Minibinder variants against a TfoX/Sxy family protein

The target is a TfoX/Sxy family protein from Alphaproteobacteria.

Target sequence: MNRTDRPIAELKNMGPKTSVWLAEIGIHTERDLRQRGIIDAYIEVKARNPRIVNLMMLWALQGALMDINCLHLPDEIKAALKQDLINHT

Starting binder sequence: PSRRLRRALERARRLIAKLERDIGEARKEEERARNEDRLGRARRVLRDFEEAMPEFPDEELVELIFHVLVLAADEEDAAELVAEHEADQ

Backbone model:
């Protein structure tokens, strides 16, 4: 299995619960996540768990794809993601 | 730190203490291993948070702590954390 086929739980910022949430919407691997896109994935995960999921989940998804700790996600990337989320409507 | 951040940190300490007790009282190896994994994840994130803290607004830190604690807790503890988080808002 190459890097793009890694299970979600092996990605940075991800773990057992977030892996289950993503699996429930059909995302099992890094490839699945990249194909669906993190904005659509975040919206679906939040819709299923609205009291639990906050913007930290969106930061975690972006950091997973960039292979960085989401605490170190650049502010300009966070701003672009918020705009993408707004534009999704 | 603000009152809301102090309360979030108190909830973090409470969950950690509960996980330590549950590990010590576990009757099955799988229960112990599950809680050790939960404890390890909660501690690592709180350590990273404390090292990165100076550049984050308290409100953002509160949401980060909530995210981490809910992911580390079992279903019953997560429900309590959600309720307490909402009460602080």
């Amino acid at each position: 299995m190459n890097r793009t086929d890694r299970p979600i739980a092996e990605l940075k910022n991800m773990g057992p619960k977030t892996s289950v949430w993503l699996a429930e919407i059909g995302i099992h691997t890094e490839r699945d996540l990249r194909q669906r896109g993190i904005i659509d994935a975040y919206i679906e995960v939040k819709a299923r768990n609205p009291r639990i999921v906050n913007l930290m989940m969106l930061w975690a998804l972006q950091g997973a794809l960039m292979d960085i700790n989401c605490l170190h996600l650049p502010d300009e990337i966070k701003a672009a993601l918020k705009q993408d989320l707004i534009n999704h409507t | 730190p603000s009152r809301r951040l102090r309360r979030a940190l108190e909830r973090a300490r409470r969950l950690i203490a509960k996980l330590e007790r549950d590990i010590g009282e576990a009757r099955k190896e799988e229960e112990r291993a599950r809680n050790e994994d939960r404890l390890g994840r909660a501690r690592r994130v709180l350590r990273d948070f404390e090292e990165a803290m100076p550049e984050f607004p308290d409100e953002e830190l509160v949401e980060l702590i909530f995210h981490v604690l809910v992911l580390a807790a079992d279903e019953e503890d997560a429900a309590e954390l959600v309720a307490e988080h909402e009460a602080d808002q």

All structures and changes in binding described here are computed predictions, and none is confirmed by measurement.

Variant 1. E55→R reverses the charge of a binder loop residue with no steady target contact. Following this substitution, the complex is predicted to be far more stable, and the variant replaces the starting design as the baseline. R55 has no lasting partner in this model either, so contacts do not explain the gain; removing a negative charge may contribute.

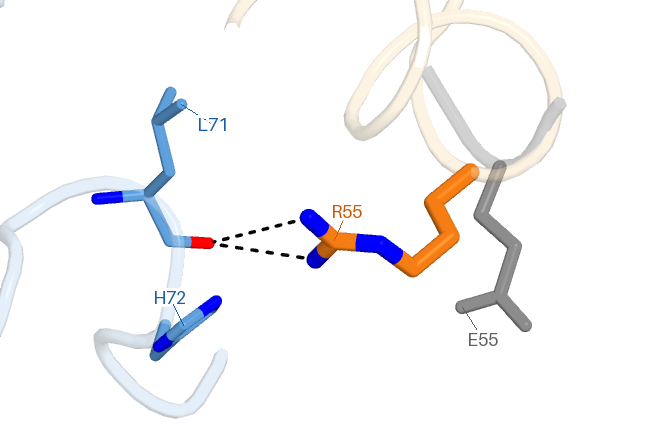
E55→R near target L71 and H72, with the old side chain gray, the new one orange and target residues blue. Only one of the repeated predictions is pictured each time, with dashes for its possible hydrogen bonds; the discussion ignores those that don't recur across predictions.

Variant 2. R3→E + E51→D + V68→F alters helices 1, 2 and 3 at positions that make no regular contact with the target. After these substitutions, predicted affinity is lower, and the baseline stays. F68 rests against target C70, and binder E60 gains a salt bridge to target K78. Neither contact accounts for the loss, which cannot be assigned to one substitution.

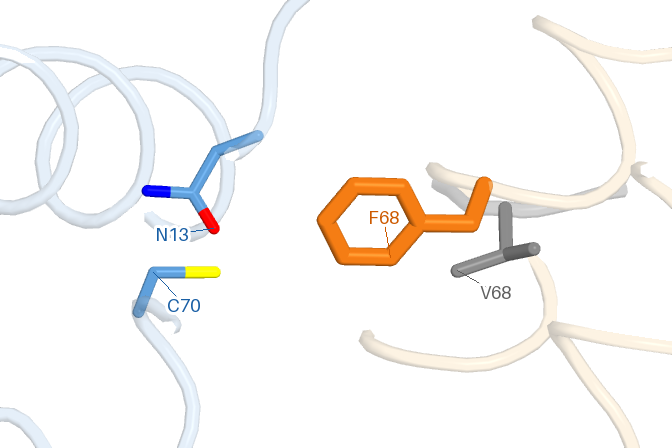
V68→F with target N13 and C70.

Variant 3. H67→F replaces a helix 3 histidine that lies against target M56 and M57. Computed binding is about steady, and the substitution is not kept. F67 retains these methionines and also reaches target W21, I52, V53 and N54, while binder E60 again pairs with target K78. A phenyl ring seems suited to this largely nonpolar patch, yet the wider contact alone brings no clear gain.

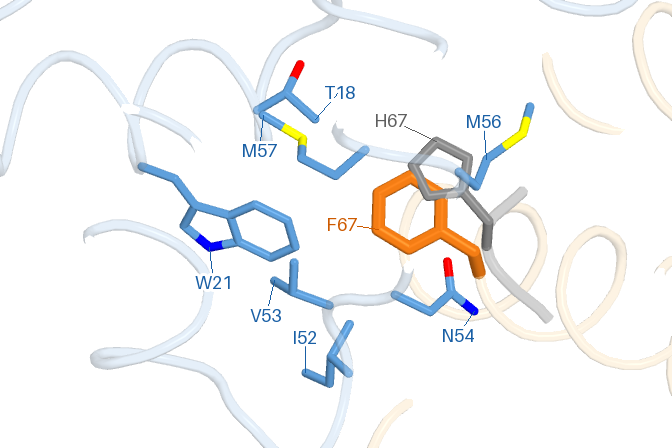
H67→F among target T18, W21, I52, V53, N54, M56 and M57.

Variant 4. F56→V + H67→F + V68→F changes a loop phenylalanine that grazes target L71 and K78, the histidine on target M56 and M57, and a valine without a partner. Modelled engagement of the target intensifies, and this becomes the baseline. V56 makes no steady contact, F67 covers the same patch as in variant 3, F68 meets target C70, and binder E60 bridges to target K78. The smaller loop residue may let the new rings settle better, but its effect is not isolated.

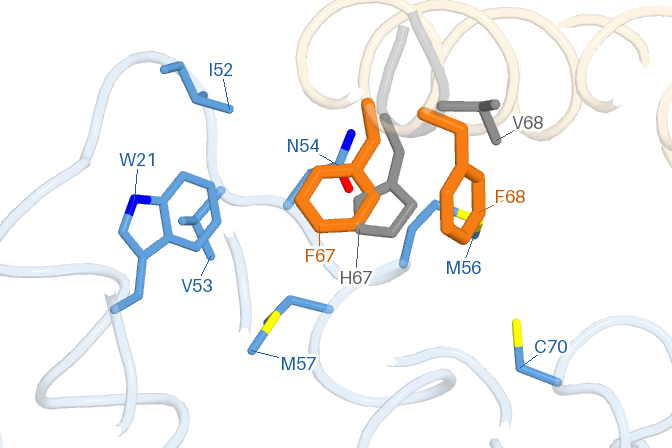
H67→F and V68→F with target residues including W21, I52, M56, M57 and C70.

Variant 5. L71→Q puts an amide in place of the binder leucine lying on target K17, T18 and W21. The complex is predicted to be about equally stable, so the baseline holds. Q71 touches target K17 and hydrogen-bonds to the backbone of K17 and T18, while binder F67 trades target I52 and V53 for T18. The polar bonds plausibly offset the lost nonpolar contact.

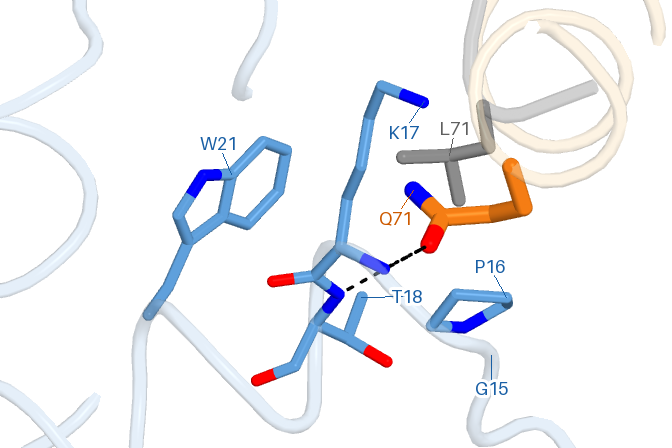
Binder L71→Q beside target G15, P16, K17, T18 and W21.

Variant 6. E51→D shortens a helix 2 glutamate that, in the current baseline, touches and hydrogen-bonds to target H72. Afterward, expected affinity is about the same, and E51 stays. D51 no longer reaches the target, which suggests that the link to H72 contributes little.

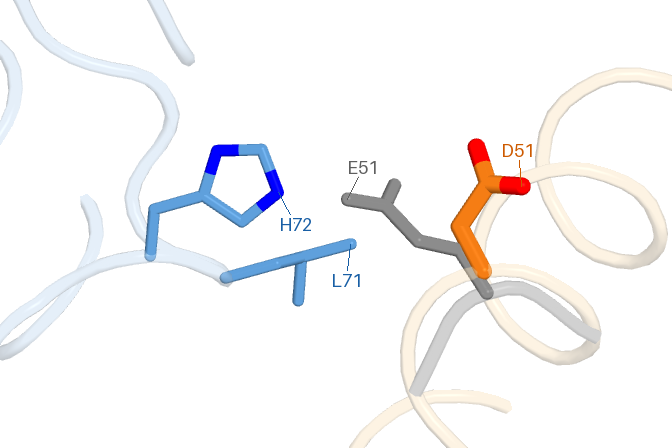
E51→D near target L71 and H72.

Variant 7. R55→M + V70→M + L71→Q replaces an arginine now bonded to the backbone of target L71, a valine contacting target K17 and I52, and the leucine on target K17, T18 and W21. For this set, predicted binding is roughly steady, and nothing is carried forward. M55 loses contact, M70 keeps the backbone bond to target K17 and lies against K17 and I52, and Q71 again bonds to the target backbone. Unless the effects cancel, arginine itself seems dispensable at position 55.

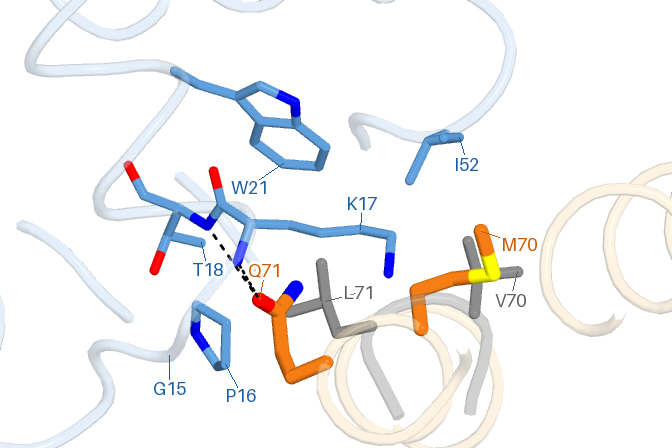
Binder L71→Q and V70→M with target G15, P16, K17, T18, W21 and I52.

Variant 8. F67→V shrinks the side chain spanning target W21, I52, V53, N54, M56 and M57. Predicted engagement wanes, and the baseline keeps F67. Valine only brushes target I52, N54, M56 and M57, and binder E63 loses its backbone hydrogen bond to N54. The short, branched side chain probably leaves the patch underfilled.

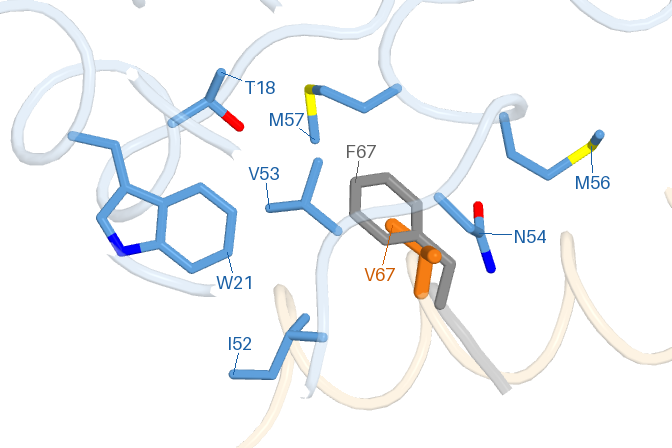
F67→V facing target residues including W21, I52, N54, M56 and M57.

Variant 9. L64→F enlarges a helix 3 leucine that sits on target M56 and L71. Following this substitution, the modelled complex is more stable, and the variant becomes the baseline. F64 holds those partners and adds target C70. On helix 2, binder D48 leaves target L71 to hydrogen-bond with target N69, and binder A52 now meets that leucine. The ring likely fills this nonpolar surface more completely.

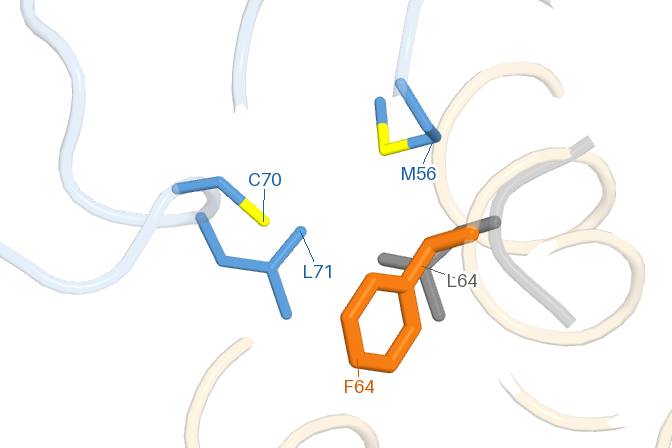
L64→F against target M56, C70 and L71.

Variant 10. D48→N removes the charge from the helix 2 aspartate bonded to target N69. After the change, computed affinity is essentially the same, and D48 remains. N48 only skims target N69 and L71, and binder E60 slips off target M56. The hydrogen bond to N69 therefore appears to be of minor importance.

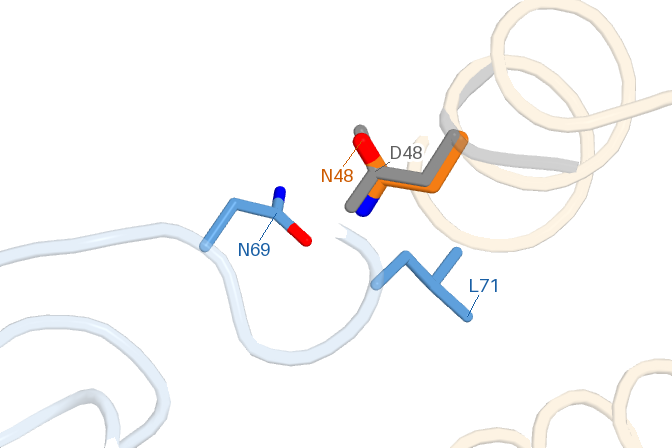
D48→N with target N69 and L71.

Variant 11. E51→H + F66→I + V82→M changes residues in helices 2, 3 and 4 that contact target H72, I52 and R51, respectively. Predicted binding is lower, and the baseline stands. H51 and I66 have no steady partners, while M82 touches target R51 and I52. Binder E63 also loses its backbone bond to target N54, and binder F67 leaves target V53. Removing the F66 ring may loosen helix 3, though that substitution is not tested alone.

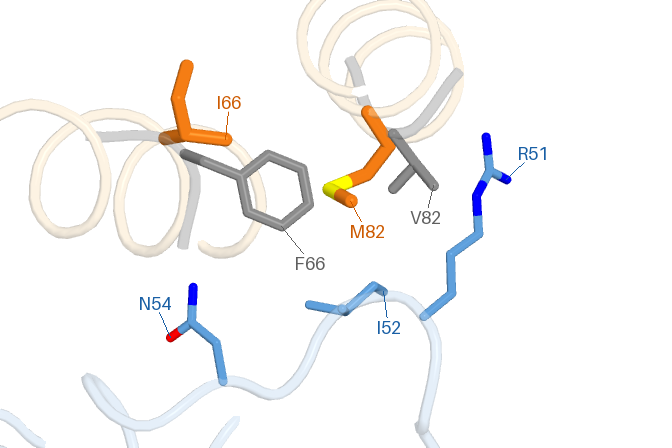
V82→M and F66→I near target R51, I52 and N54.

Variant 12. E63→D shortens a helix 3 residue that hydrogen-bonds to target N54 through both backbone and side chain. The computed complex is about as stable as before, and E63 is retained. D63 keeps the backbone bond and rests against N54, so the side-chain bond seems expendable.

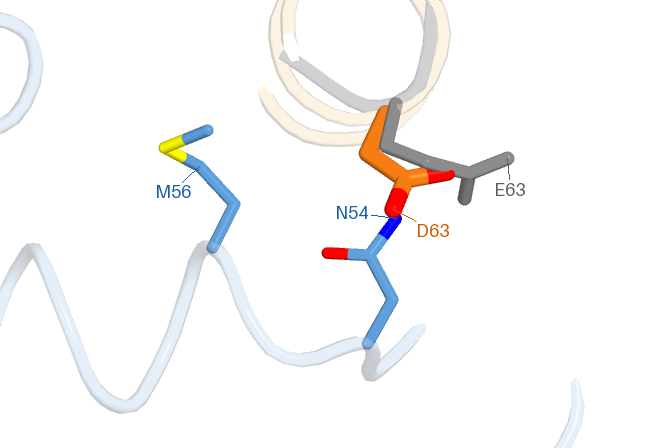
E63→D beside target N54 and M56.

Variant 13. E63→M + V70→P + L71→I alters helix 3 where it meets the target: E63 at N54, V70 at K17 and I52, and L71 at K17, T18 and W21. After these substitutions, predicted affinity is lower, and the set is dropped. M63 spreads over target N54, L55 and M56, and I71 keeps target K17 and W21, but P70 loses contact. Helix 2 also gives up its bonds to target N69 and H72. Proline lacks the amide hydrogen used in helical bonding and may distort helix 3, although the other substitutions could share the blame.

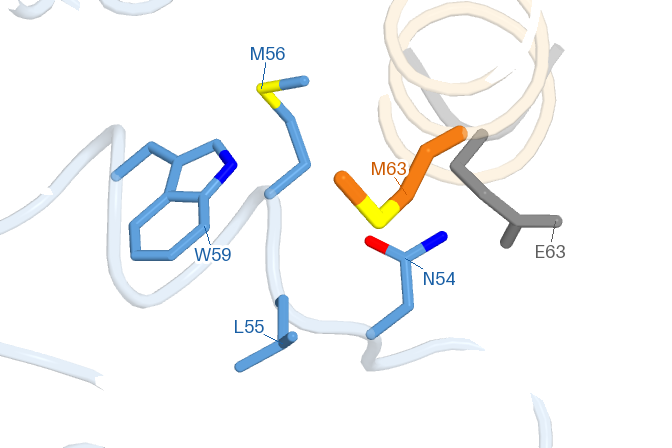
E63→M with target N54, L55, M56 and W59.

Variant 14. L71→E introduces a negative charge where the binder leucine covers target K17, T18 and W21. For this substitution, modelled binding is about steady, and the baseline is unchanged. E71 leaves W21, lies along target G15, P16 and K17, and hydrogen-bonds to the K17 and T18 backbone and the T18 side chain. A carboxylate suits the free amide groups at the start of a helix, but the cost of shedding water may cancel the benefit.

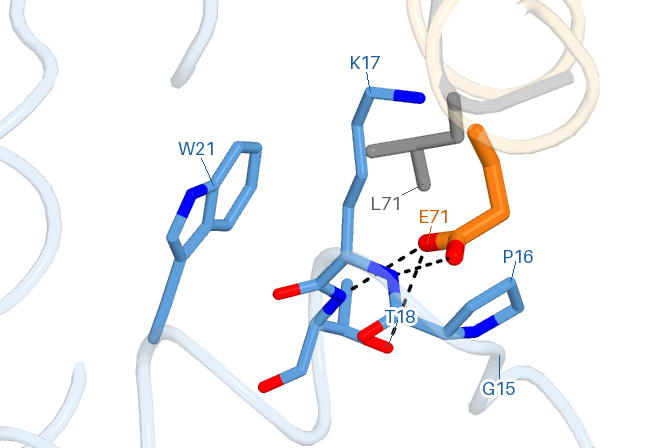
Binder L71→E next to target G15, P16, K17, T18 and W21.

Variant 15. V56→S places a small polar residue at a loop position that only grazes target L71. Engagement is predicted to persist nearly unchanged, and V56 stays. S56 makes no lasting contact, and binder R55 loses its hydrogen bonds to target H72 and the target L71 backbone. As variant 7 hints, the arginine's direct contacts appear to add little.

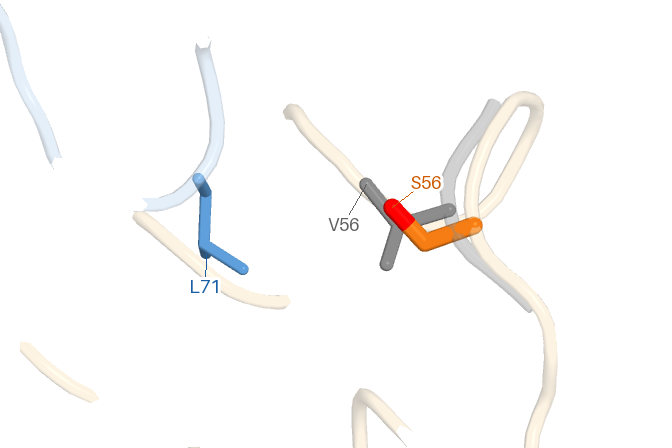
V56→S near target L71.

Variant 16. E51→Y + F67→T + V82→W replaces the glutamate on target H72, the ring on target W21, I52, V53, M56 and M57, and the valine on target R51. Following these substitutions, the complex is predicted to be far less stable, and none is kept. Y51 still touches target H72, and W82 adds a bond to the backbone of target R51. T67 hydrogen-bonds to target N54 but retains only M56 of the ring's partners. Uncovering that patch is the likeliest cause, in line with variant 8, though the other changes may deepen the loss.

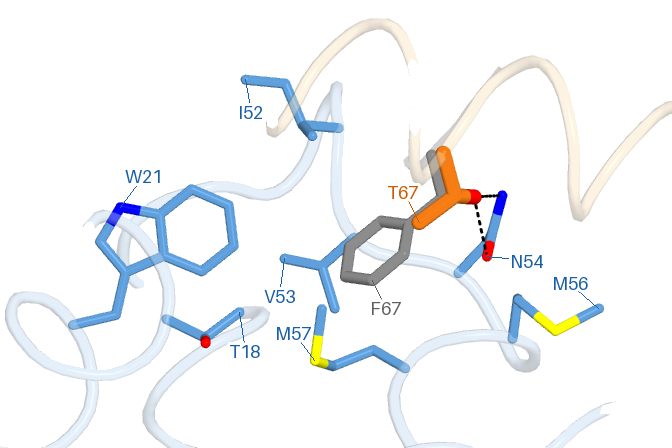
F67→T among target residues including W21, I52, N54, M56 and M57.

Variant 17. A73→Y adds bulk to the loop after helix 3, where the alanine backbone hydrogen-bonds to target K17. Afterward, expected affinity is lower, and the baseline keeps A73. Y73 preserves that bond without gaining a partner, while binder V70 loses its own backbone bond to K17. The large ring may disturb how the end of the helix sits on the target.

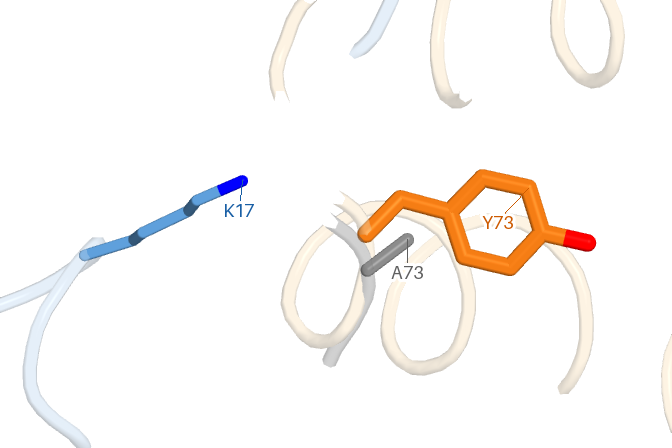
A73→Y beside target K17.

Variant 18. D48→L + V56→Y + F68→H changes the aspartate bonded to target N69, the valine skimming target L71 and the ring on target C70. For this combination, computed binding is lower, and the baseline holds. L48 leans on target L71 and Y56 bonds to its backbone, but H68 has no steady contact and binder E51 parts from target H72. Losing nonpolar cover over C70 is a possible cause that this variant cannot separate from the others.

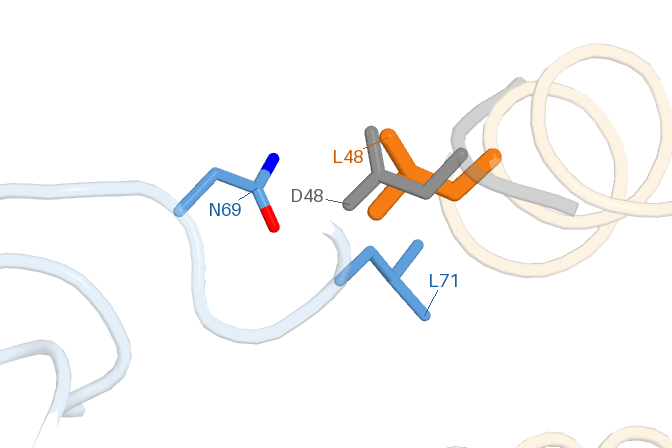
D48→L with target N69 and L71.

Variant 19. V56→T swaps a methyl for a hydroxyl on the loop valine that lightly touches target L71. Predicted engagement persists at about the same level, and the substitution is not adopted. T56 has no regular partner, and binder R55 loses its bond to the backbone of target L71. Together with variant 15, this suggests that small polar and nonpolar residues serve about equally here.

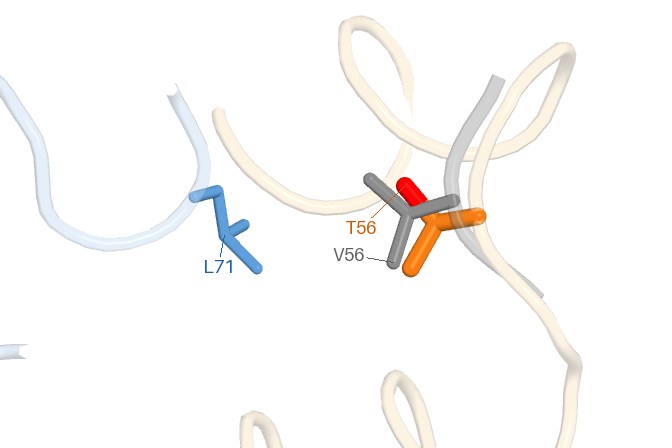
V56→T near target L71.

The best design overall is variant 9, which carries E55→R + F56→V + L64→F + H67→F + V68→F. It is predicted to bind far better than the starting design, and its interface is modelled with confidence.

Final binder sequence: PSRRLRRALERARRLIAKLERDIGEARKEEERARNEDRLGRARRVLRDFEEAMPRVPDEELVEFIFFFLVLAADEEDAAELVAEHEADQ

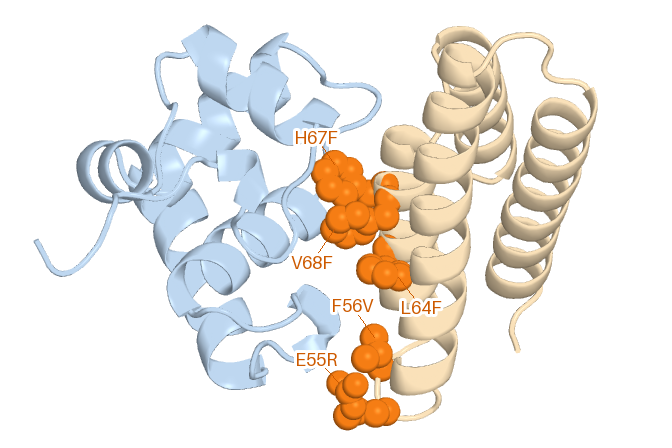
The whole final complex, with the target pale blue, the binder pale orange and the side chains that differ from the start as orange spheres.

The predictions favor an aromatic face on binder helix 3. F64 covers target M56, C70 and L71 and outperforms leucine. F67 spans target W21, I52, V53, M56 and M57 and appears to need a ring: histidine does about as well in an earlier baseline, whereas valine does worse. F66 on target I52 and F68 on target C70 extend this face, although their value is tested only in combinations. In the preceding loop, arginine in place of glutamate at binder position 55 gives a large predicted gain, perhaps by removing the acid, and position 56 accepts valine, serine or threonine.

Around this core, the favored models keep backbone hydrogen bonds from binder E63 to target N54 and from binder V70 and A73 to target K17. Side-chain hydrogen bonds at binder positions 48, 51 and 63 seem individually dispensable, and binder position 71 takes leucine, glutamine or glutamate. Binder R41 on target P16 and the salt bridge from binder E86 to target R51 remain untested. The predictions disfavor a small side chain at binder position 67, a bulky tyrosine at 73 and, less certainly, proline at 70 or removal of the phenyl rings at 66 and 68.